Engineer: The target is an abnormal spindle-like microcephaly-associated protein ASH domain-containing protein from an Acidobacteriota bacterium: MENTTAPTTQRQGSSLATWFPTFVILIFATIFYSSSAVGQSITVAAVGPTRLDFGPQVSATTSRSRVIILANAGLDPMPVSQISVTGDFAATDECPRLLPAGEECRIWVSFKPAAEGVRAGRLIITDEAGTQRVVLFGTGMPVLKASQK

The starting design is a 63-residue minibinder: SEEAEEFVKEMFKAYPNVKSLKQAEEKLEQMKNGGSISKKEYDEFMKEAKEMFERGEYNNDNQ

Here is the predicted structure of the unmutated complex.
Amino acid sequence: MENTTAPTTQRQGSSLATWFPTFVILIFATIFYSSSAVGQSITVAAVGPTRLDFGPQVSATTSRSRVIILANAGLDPMPVSQISVTGDFAATDECPRLLPAGEECRIWVSFKPAAEGVRAGRLIITDEAGTQRVVLFGTGMPVLKASQK
Amino acid sequence: SEEAEEFVKEMFKAYPNVKSLKQAEEKLEQMKNGGSISKKEYDEFMKEAKEMFERGEYNNDNQ
């Protein structure tokens, strides 16, 4: 046994405990800051057409359906949280809750005028990229019972 | 607002025979009275229509 080496045990380590807890903290903080930017998604919504004009429709009757396309032109999947319509219009859709990047889905809109004259509404799509809107128009036509017979 | 501007632009495309602010008001009143738009929406859309005519974006001489 090298007994001369044992008395020179430098147990008062001159700084292994002092080498830089602050360095380690700064390094970890930098790593954590960098990871916070990784969570952003890239979704770009496109809708077309931006207007549907149903033209004349006999009041209380339902028009044929017209198609609106919602597309995800982004790089990440796009959550689609709500599709709704206002006014004398109704909509159904095939859109998934999560629209894959580069994919599109169809929304079918119909018009059933509740009154004569100019009728207006909006299709409203809420997705991660924002709110998409389509303006809807149509004209309610009278039911001319005497002339129809 | 951007929503009101969008609506009014699309209305002018749907009804190209609307050539004056008075005619635009008549269309918007018809929509409001028929229940297709609210009073608040009517006010916003009328404000936007006035601004468009003041900017000359729809004020042309193609009558």
């Amino acid at each position: 046994m090298e007994n001369t080496t044992a008395p020179t045990t430098q147990r008062q380590g001159s700084s292994l405990a002092t080498w830089f807890p602050t360095f380690v903290i700064l390094i970890f903080a930098t790593i954590f800051y960098s990871s916070s930017a990784v969570g952003q998604s890239i979704t770009v919504a496109a809708v077309g057409p931006t207007r549907l004009d149903f033209g004349p429709q006999v009041s209380a009757t339902t028009s044929r359906s017209r198609v609106i396309i919602l597309a995800n032109a982004g790089l990440d999947p796009m959550p689609v949280s709500q599709i709704s319509v206002t006014g004398d219009f109704a909509a159904t859709d095939e859109c998934p809750r999560l629209l894959p990047a580069g994919e599109e889905c169809r929304i079918w809109v119909s018009f059933k005028p509740a009154a004569e004259g100019v009728r207006a509404g909006r299709l409203i799509i809420t997705d991660e990229a924002g709110t998409q809107r389509v303006v809807l128009f149509g004209t309610g036509m009278p039911v001319l019972k005497a002339s129809q017979k | 607002s951007e929503e009101a501007e969008e609506f009014v632009k699309e209305m002018f495309k749907a009804y190209p025979n609307v050539k004056s602010l008075k005619q635009a008001e008549e269309k918007l009143e018809q929509m409001k009275n028929g229940g297709s738009i609210s009073k608040k929406e009517y006010d916003e859309f009328m404000k936007e229509a006035k601004e468009m005519f003041e900017r000359g974006e729809y004020n042309n001489d193609n009558q």

How does it sit?

Analyst: Every structure and outcome here is computed, with effects judged by how a model rates the interface, and nothing is measured. The binder's first two helices lie against target strands. Its F7, M11, A14, Y15 and M31 cover a hydrophobic patch formed by target V118, A120, V135 and F137. Binder E3 and E10 form salt bridges with target R133 and R51, while binder Q30, G34 and S36 hydrogen-bond along target residues 118 to 120.

Engineer: The first round makes E3Q and K13R in helix 1. What happens?

Analyst: A large predicted loss. Binder E3 pairs with target R133, whereas K13 only grazes target R51. Neutral glutamine cannot keep that salt bridge, a plausible cause, but the variant has no reliable pose to inspect.

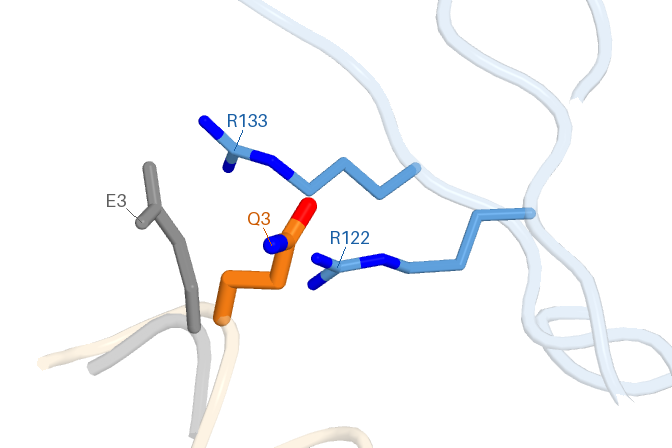
E3Q overlaid near target R122 and R133, with the old side chain gray, the new orange and the target blue. Throughout, dashed lines are the polar contacts of just the one model drawn; the description keeps to bonds found in a majority of the models.

Engineer: What about Y15F with G34Q?

Analyst: The pair is predicted to weaken binding sharply, leaving the placement uncertain. Binder Y15, on target V118 and F137, loses its hydroxyl. G34, whose backbone bonds to target R119, gains a side chain. Either could be responsible.

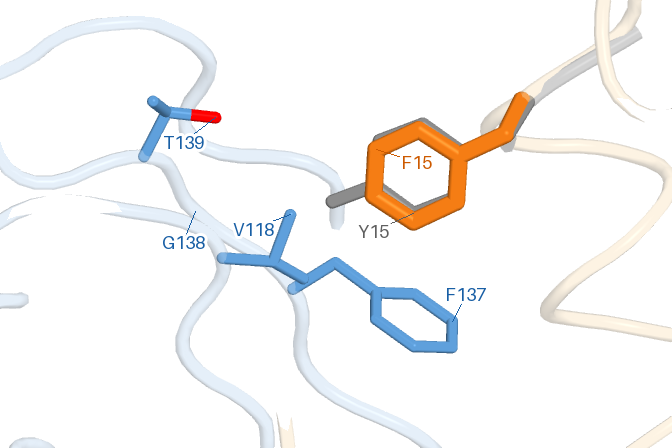
Y15F overlaid beside target V118 and F137.

Engineer: And E51K, in helix 3?

Analyst: It is superior by the score and becomes the current lead. Neither side chain touches the target consistently, and binder S36 loses its hydrogen bond to target R119, so the contacts don't explain the gain.

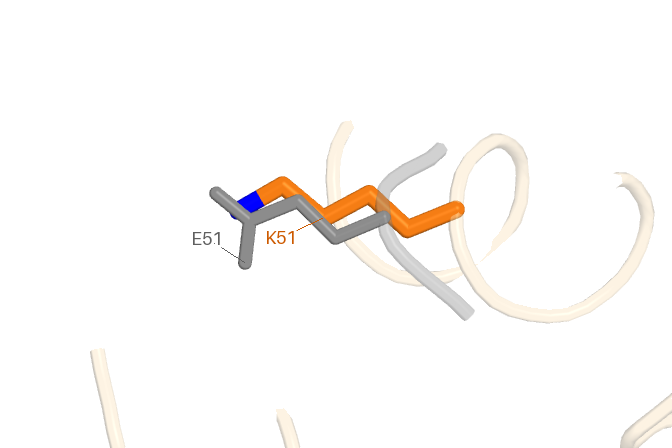
E51K, with no target residue close enough to draw.

Engineer: How do E3M and Q30R fare on that lead?

Analyst: They are computed to be strongly unfavorable, with no dependable pose. Methionine removes the charge facing target R133. Arginine replaces a glutamine that bonds to the backbone of target V118, possibly bringing positive charge too near target R119.

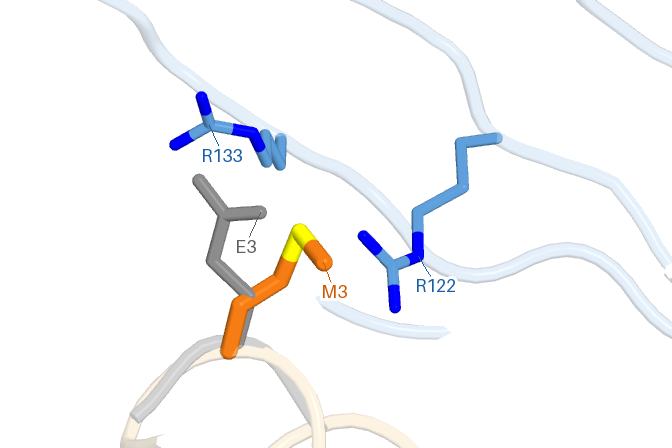
E3M overlaid near target R122 and R133.

Engineer: Next come F7L, M11F and K27R.

Analyst: These are expected to reduce affinity greatly, and the docking becomes uncertain. Binder F7 spans target A120, R122, V135 and F137, which leucine may cover poorly. But M11, on target F137, and K27, skimming target V118, change too.

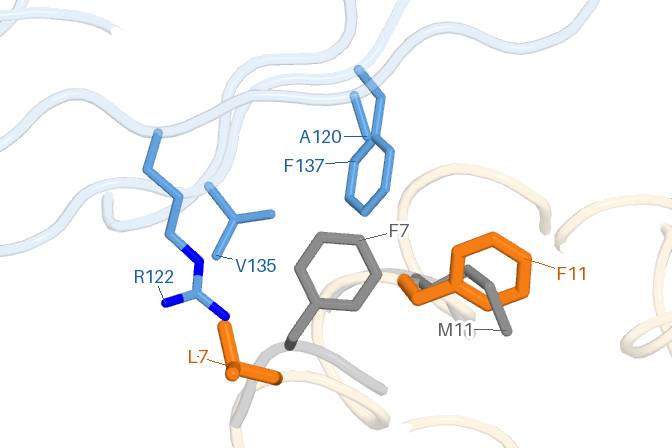
F7L and M11F overlaid against target A120, R122, V135 and F137.

Engineer: What does F7V do with Y15W?

Analyst: The result is far inferior by the score, without a settled pose. Valine probably leaves a gap where the binder's ring lies across the patch, while tryptophan may crowd target V118 and F137.

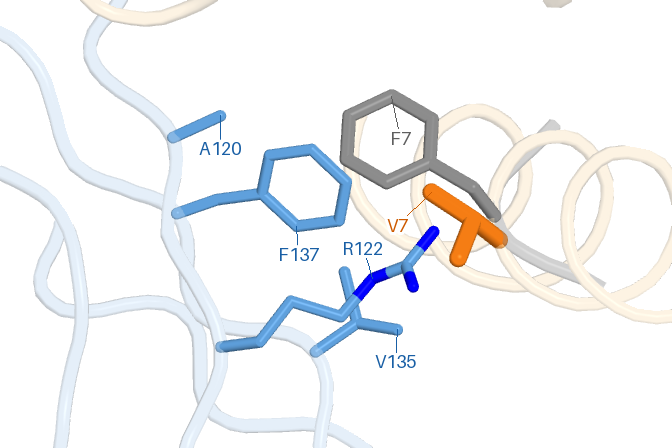
F7V overlaid against target A120, R122, V135 and F137.

Engineer: And M11F, L28F and N60A together?

Analyst: A predicted gain, and all three carry forward. Binder F11 rests on target F137 as methionine does, perhaps adding aromatic packing. Positions 28 and 60 make no lasting target contact, yet may share the credit. The gain comes despite binder Q30 losing its packing on target V118 and K13 nearing the like-charged target R51.

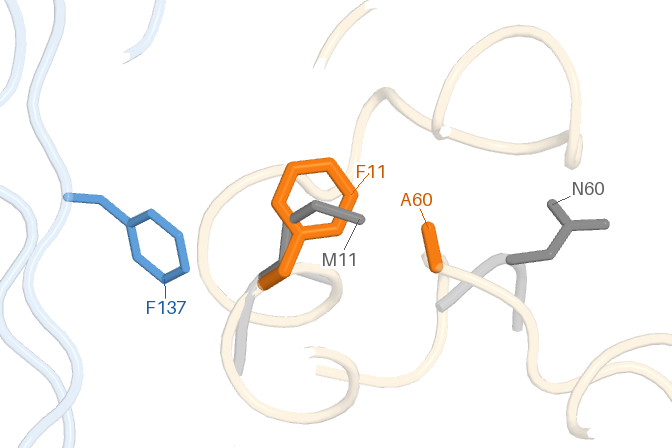
M11F and N60A, with target F137.

Engineer: The next round combines E3W, K27Y and E41V.

Analyst: That is predicted to weaken binding severely, and no clear pose emerges. In the current lead, E3 and E41 pair with target R133 and R122, and K27 lies on target V118. Removing both acids is a likely cause.

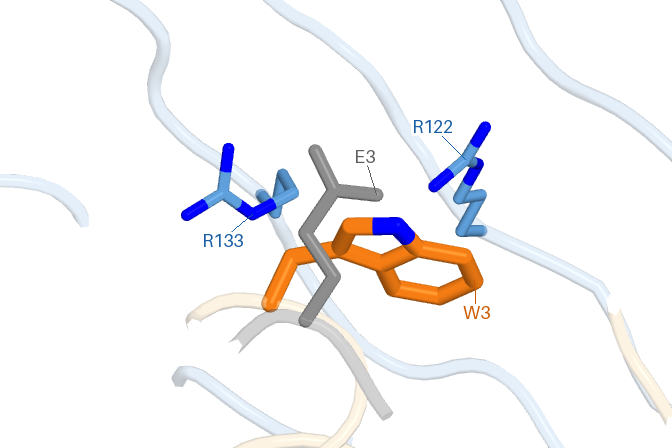
E3W near target R122 and R133.

Engineer: What about two loop mutations, Y15K and I37S?

Analyst: They are computed to be highly unfavorable, with the binder's position unresolved. Lysine puts a charge where a ring covers target V118 and F137. Binder I37 hardly reaches target A120, though it may support its own loop.

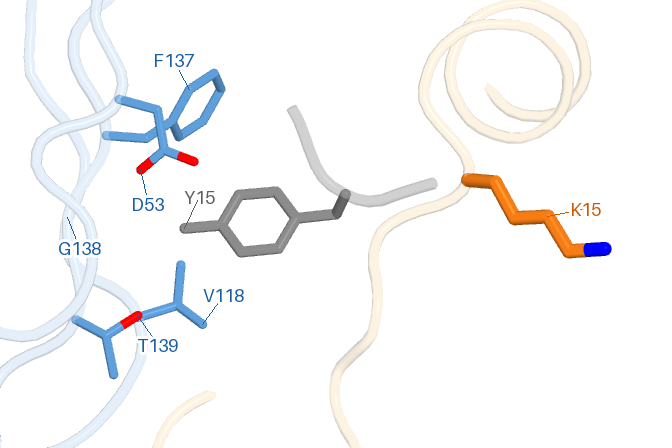
Y15K overlaid near target D53, V118 and F137.

Engineer: And G34D alone?

Analyst: A large predicted loss, with no trustworthy pose. An acid near target R119 sounds attractive, but binder G34 bonds to it through the backbone. Glycine may allow a close approach or a turn at the end of helix 2 that other residues handle less well.

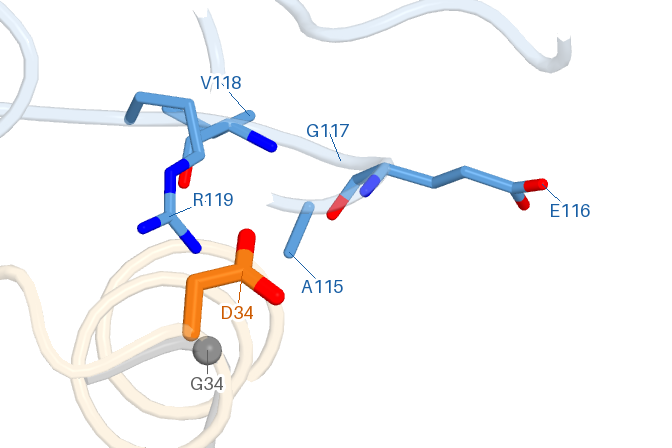
G34D overlaid beside target residues A115 to R119.

Engineer: How about E3K, K27E and E41Y?

Analyst: The trio is expected to reduce affinity steeply and yields no firm pose. Lysine could repel target R133, tyrosine cannot form the salt bridge to target R122, and glutamate alters the packing on target V118.

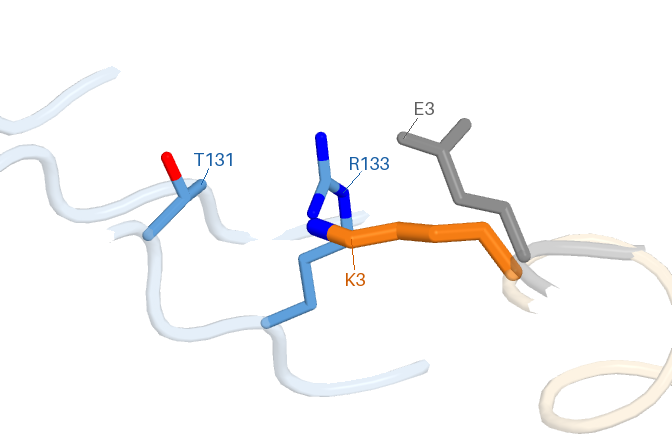
E3K overlaid near target T131 and R133.

Engineer: What if Y15F is paired with K27E?

Analyst: It is much inferior by the score. Binder F15 still lies on target V118 and F137, but E27 scarcely reaches V118, and binder M31 loses contact with target A120 and F137. Helix 2 may be loosening, though neither mutation is isolated.

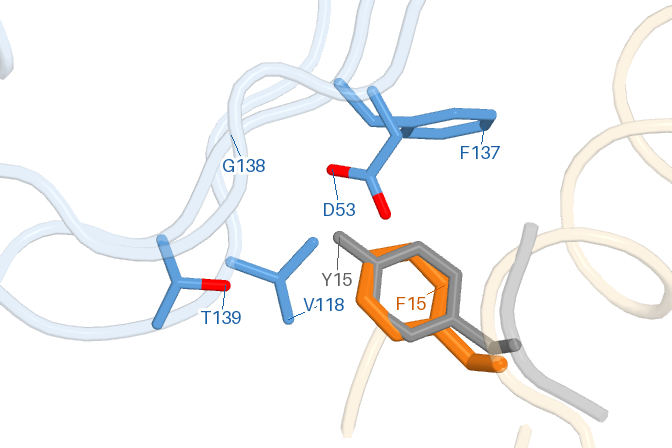
Y15F beside target D53, V118 and F137.

Engineer: Now A14Q, G34M and G35E.

Analyst: A heavy predicted loss, leaving the docking in doubt. All three enlarge small binder residues: A14 sits on target F137, G34 bonds to target R119, and G35 brushes it. Crowding is a reasonable guess.

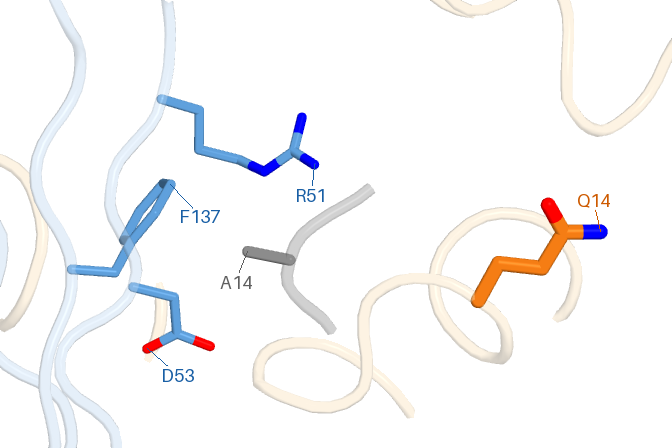
A14Q overlaid near target R51, D53 and F137.

Engineer: What does E10Y do by itself?

Analyst: It is predicted to weaken binding greatly. Binder E10 hydrogen-bonds to target T50, pairs with target R51 and packs on target V135. The variant docks differently, with Y10 bonding to the backbone of target G117 and touching target M141 and P142. The glutamate seems to help fix the orientation.

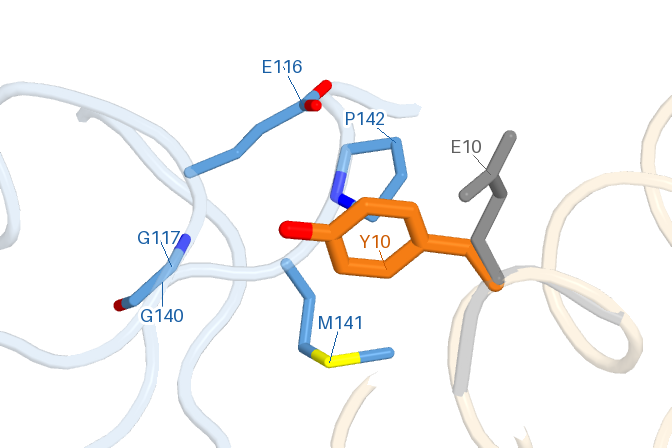
E10Y near target G117, M141 and P142, with the old binder laid onto the new pose.

Engineer: And A14S, G34N and S36G?

Analyst: They are computed to be unfavorable. Binder S14 gains a hydrogen bond to target R51, and N34 adds bonds to target E116, V118 and R119. However, G36 gives up serine's bond to the backbone of target A120, and binder M31 slips off target A120 and F137. The new bonds apparently don't repay those losses.

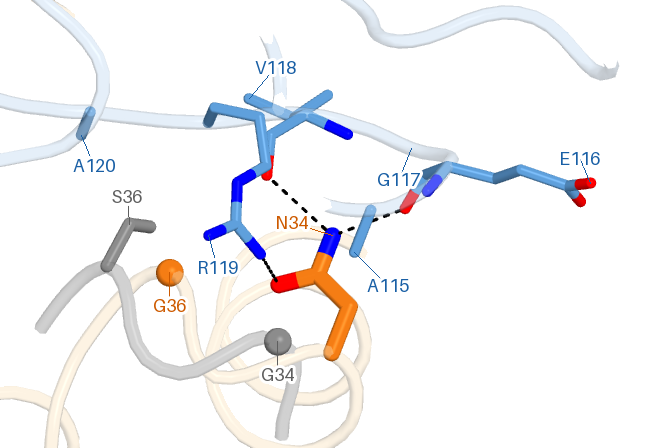
G34N and S36G beside target residues A115 to A120.

Engineer: What about E3D?

Analyst: It is inferior by the score. Aspartate keeps the salt bridge and packing with target R133 and adds a bridge to target R122, so the contacts don't account for it. Glutamate's longer reach or greater helix preference may matter.

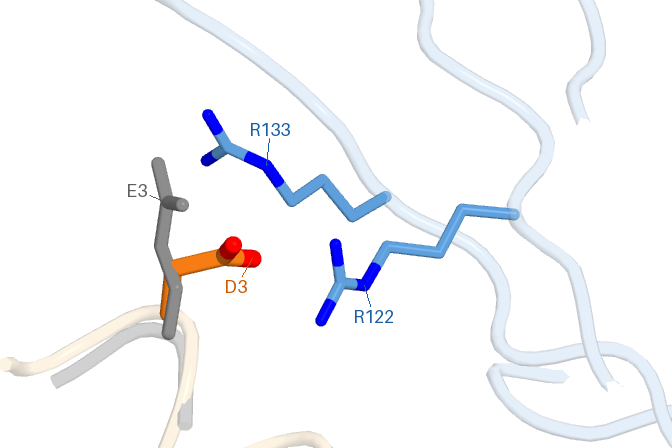
E3D near target R122 and R133.

Engineer: How do K9R and K27Y fare?

Analyst: They are expected to enhance affinity, and both join the current lead. Binder position 9 has no persistent target contact either way. Y27 takes over lysine's packing on target V118, which binder Y15 stops touching. A ring may cover that valine better, though the credit cannot be divided.

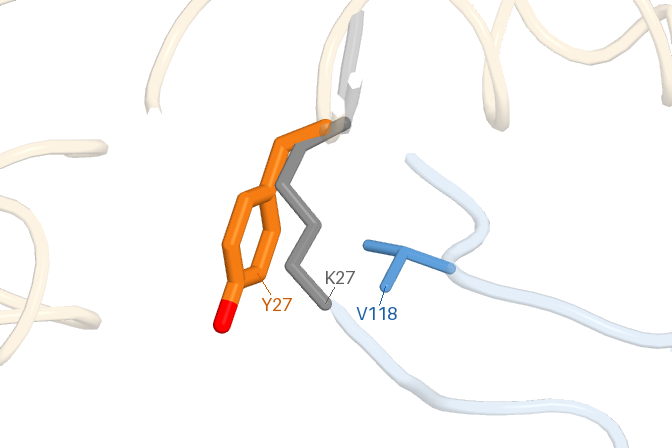
K27Y against target V118.

Engineer: And F7M, E10K and M31H?

Analyst: A large predicted loss, with no credible pose. Lysine faces the positive target R51, methionine removes the binder's central ring, and polar histidine replaces a side chain packed on target V118, A120 and F137.

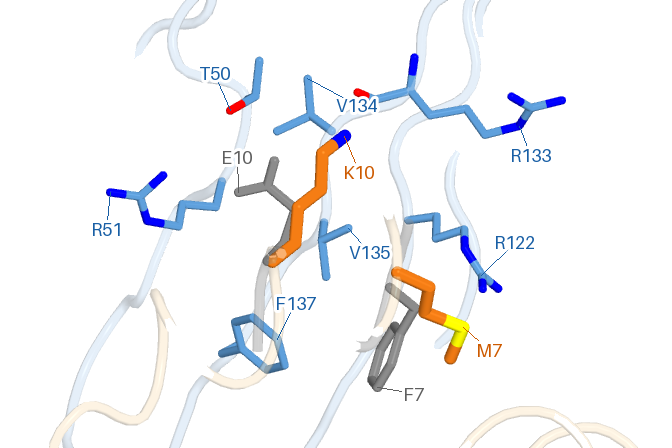
E10K and F7M overlaid near target T50, R51, V135 and F137.

Engineer: Which design comes out best overall?

Analyst: The one carrying K9R, M11F, K27Y, L28F, E51K and N60A, far superior to the start by the score and with a confidently modelled interface: SEEAEEFVREFFKAYPNVKSLKQAEEYFEQMKNGGSISKKEYDEFMKEAKKMFERGEYNADNQ

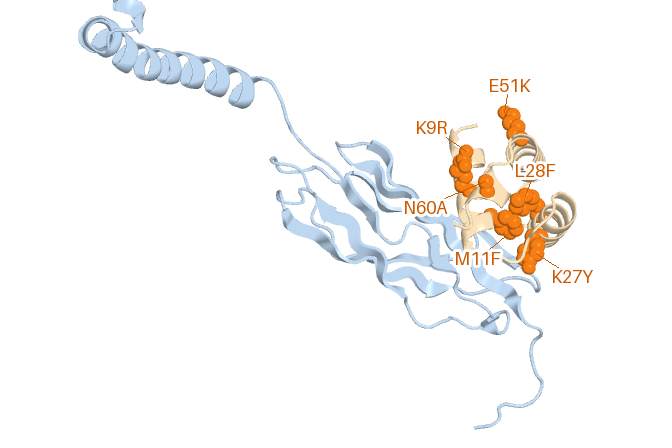
The final complex, with the target pale blue, the binder pale orange and side chains differing from the start as orange spheres.

Engineer: So what does this target want from a binder?

Analyst: The predictions favor a hydrophobic center edged with acids. Binder F7, F11, Y15, Y27, M31 and the small A14 cover the patch around target V118 and F137. Glutamates at binder positions 3 and 10 meet target R133 and R51, with E6 also pairing with R133 in the final design. Binder Q30, G34 and S36 supply hydrogen bonds along the strand.

The clearest things to avoid, from single mutations, are shortening E3, replacing E10 with an aromatic and putting aspartate at G34. Combined mutations also argue against shrinking F7, altering Y15 or removing the acids that face the target's arginines. Extra hydrogen bonds and salt bridges alone do not guarantee a predicted gain.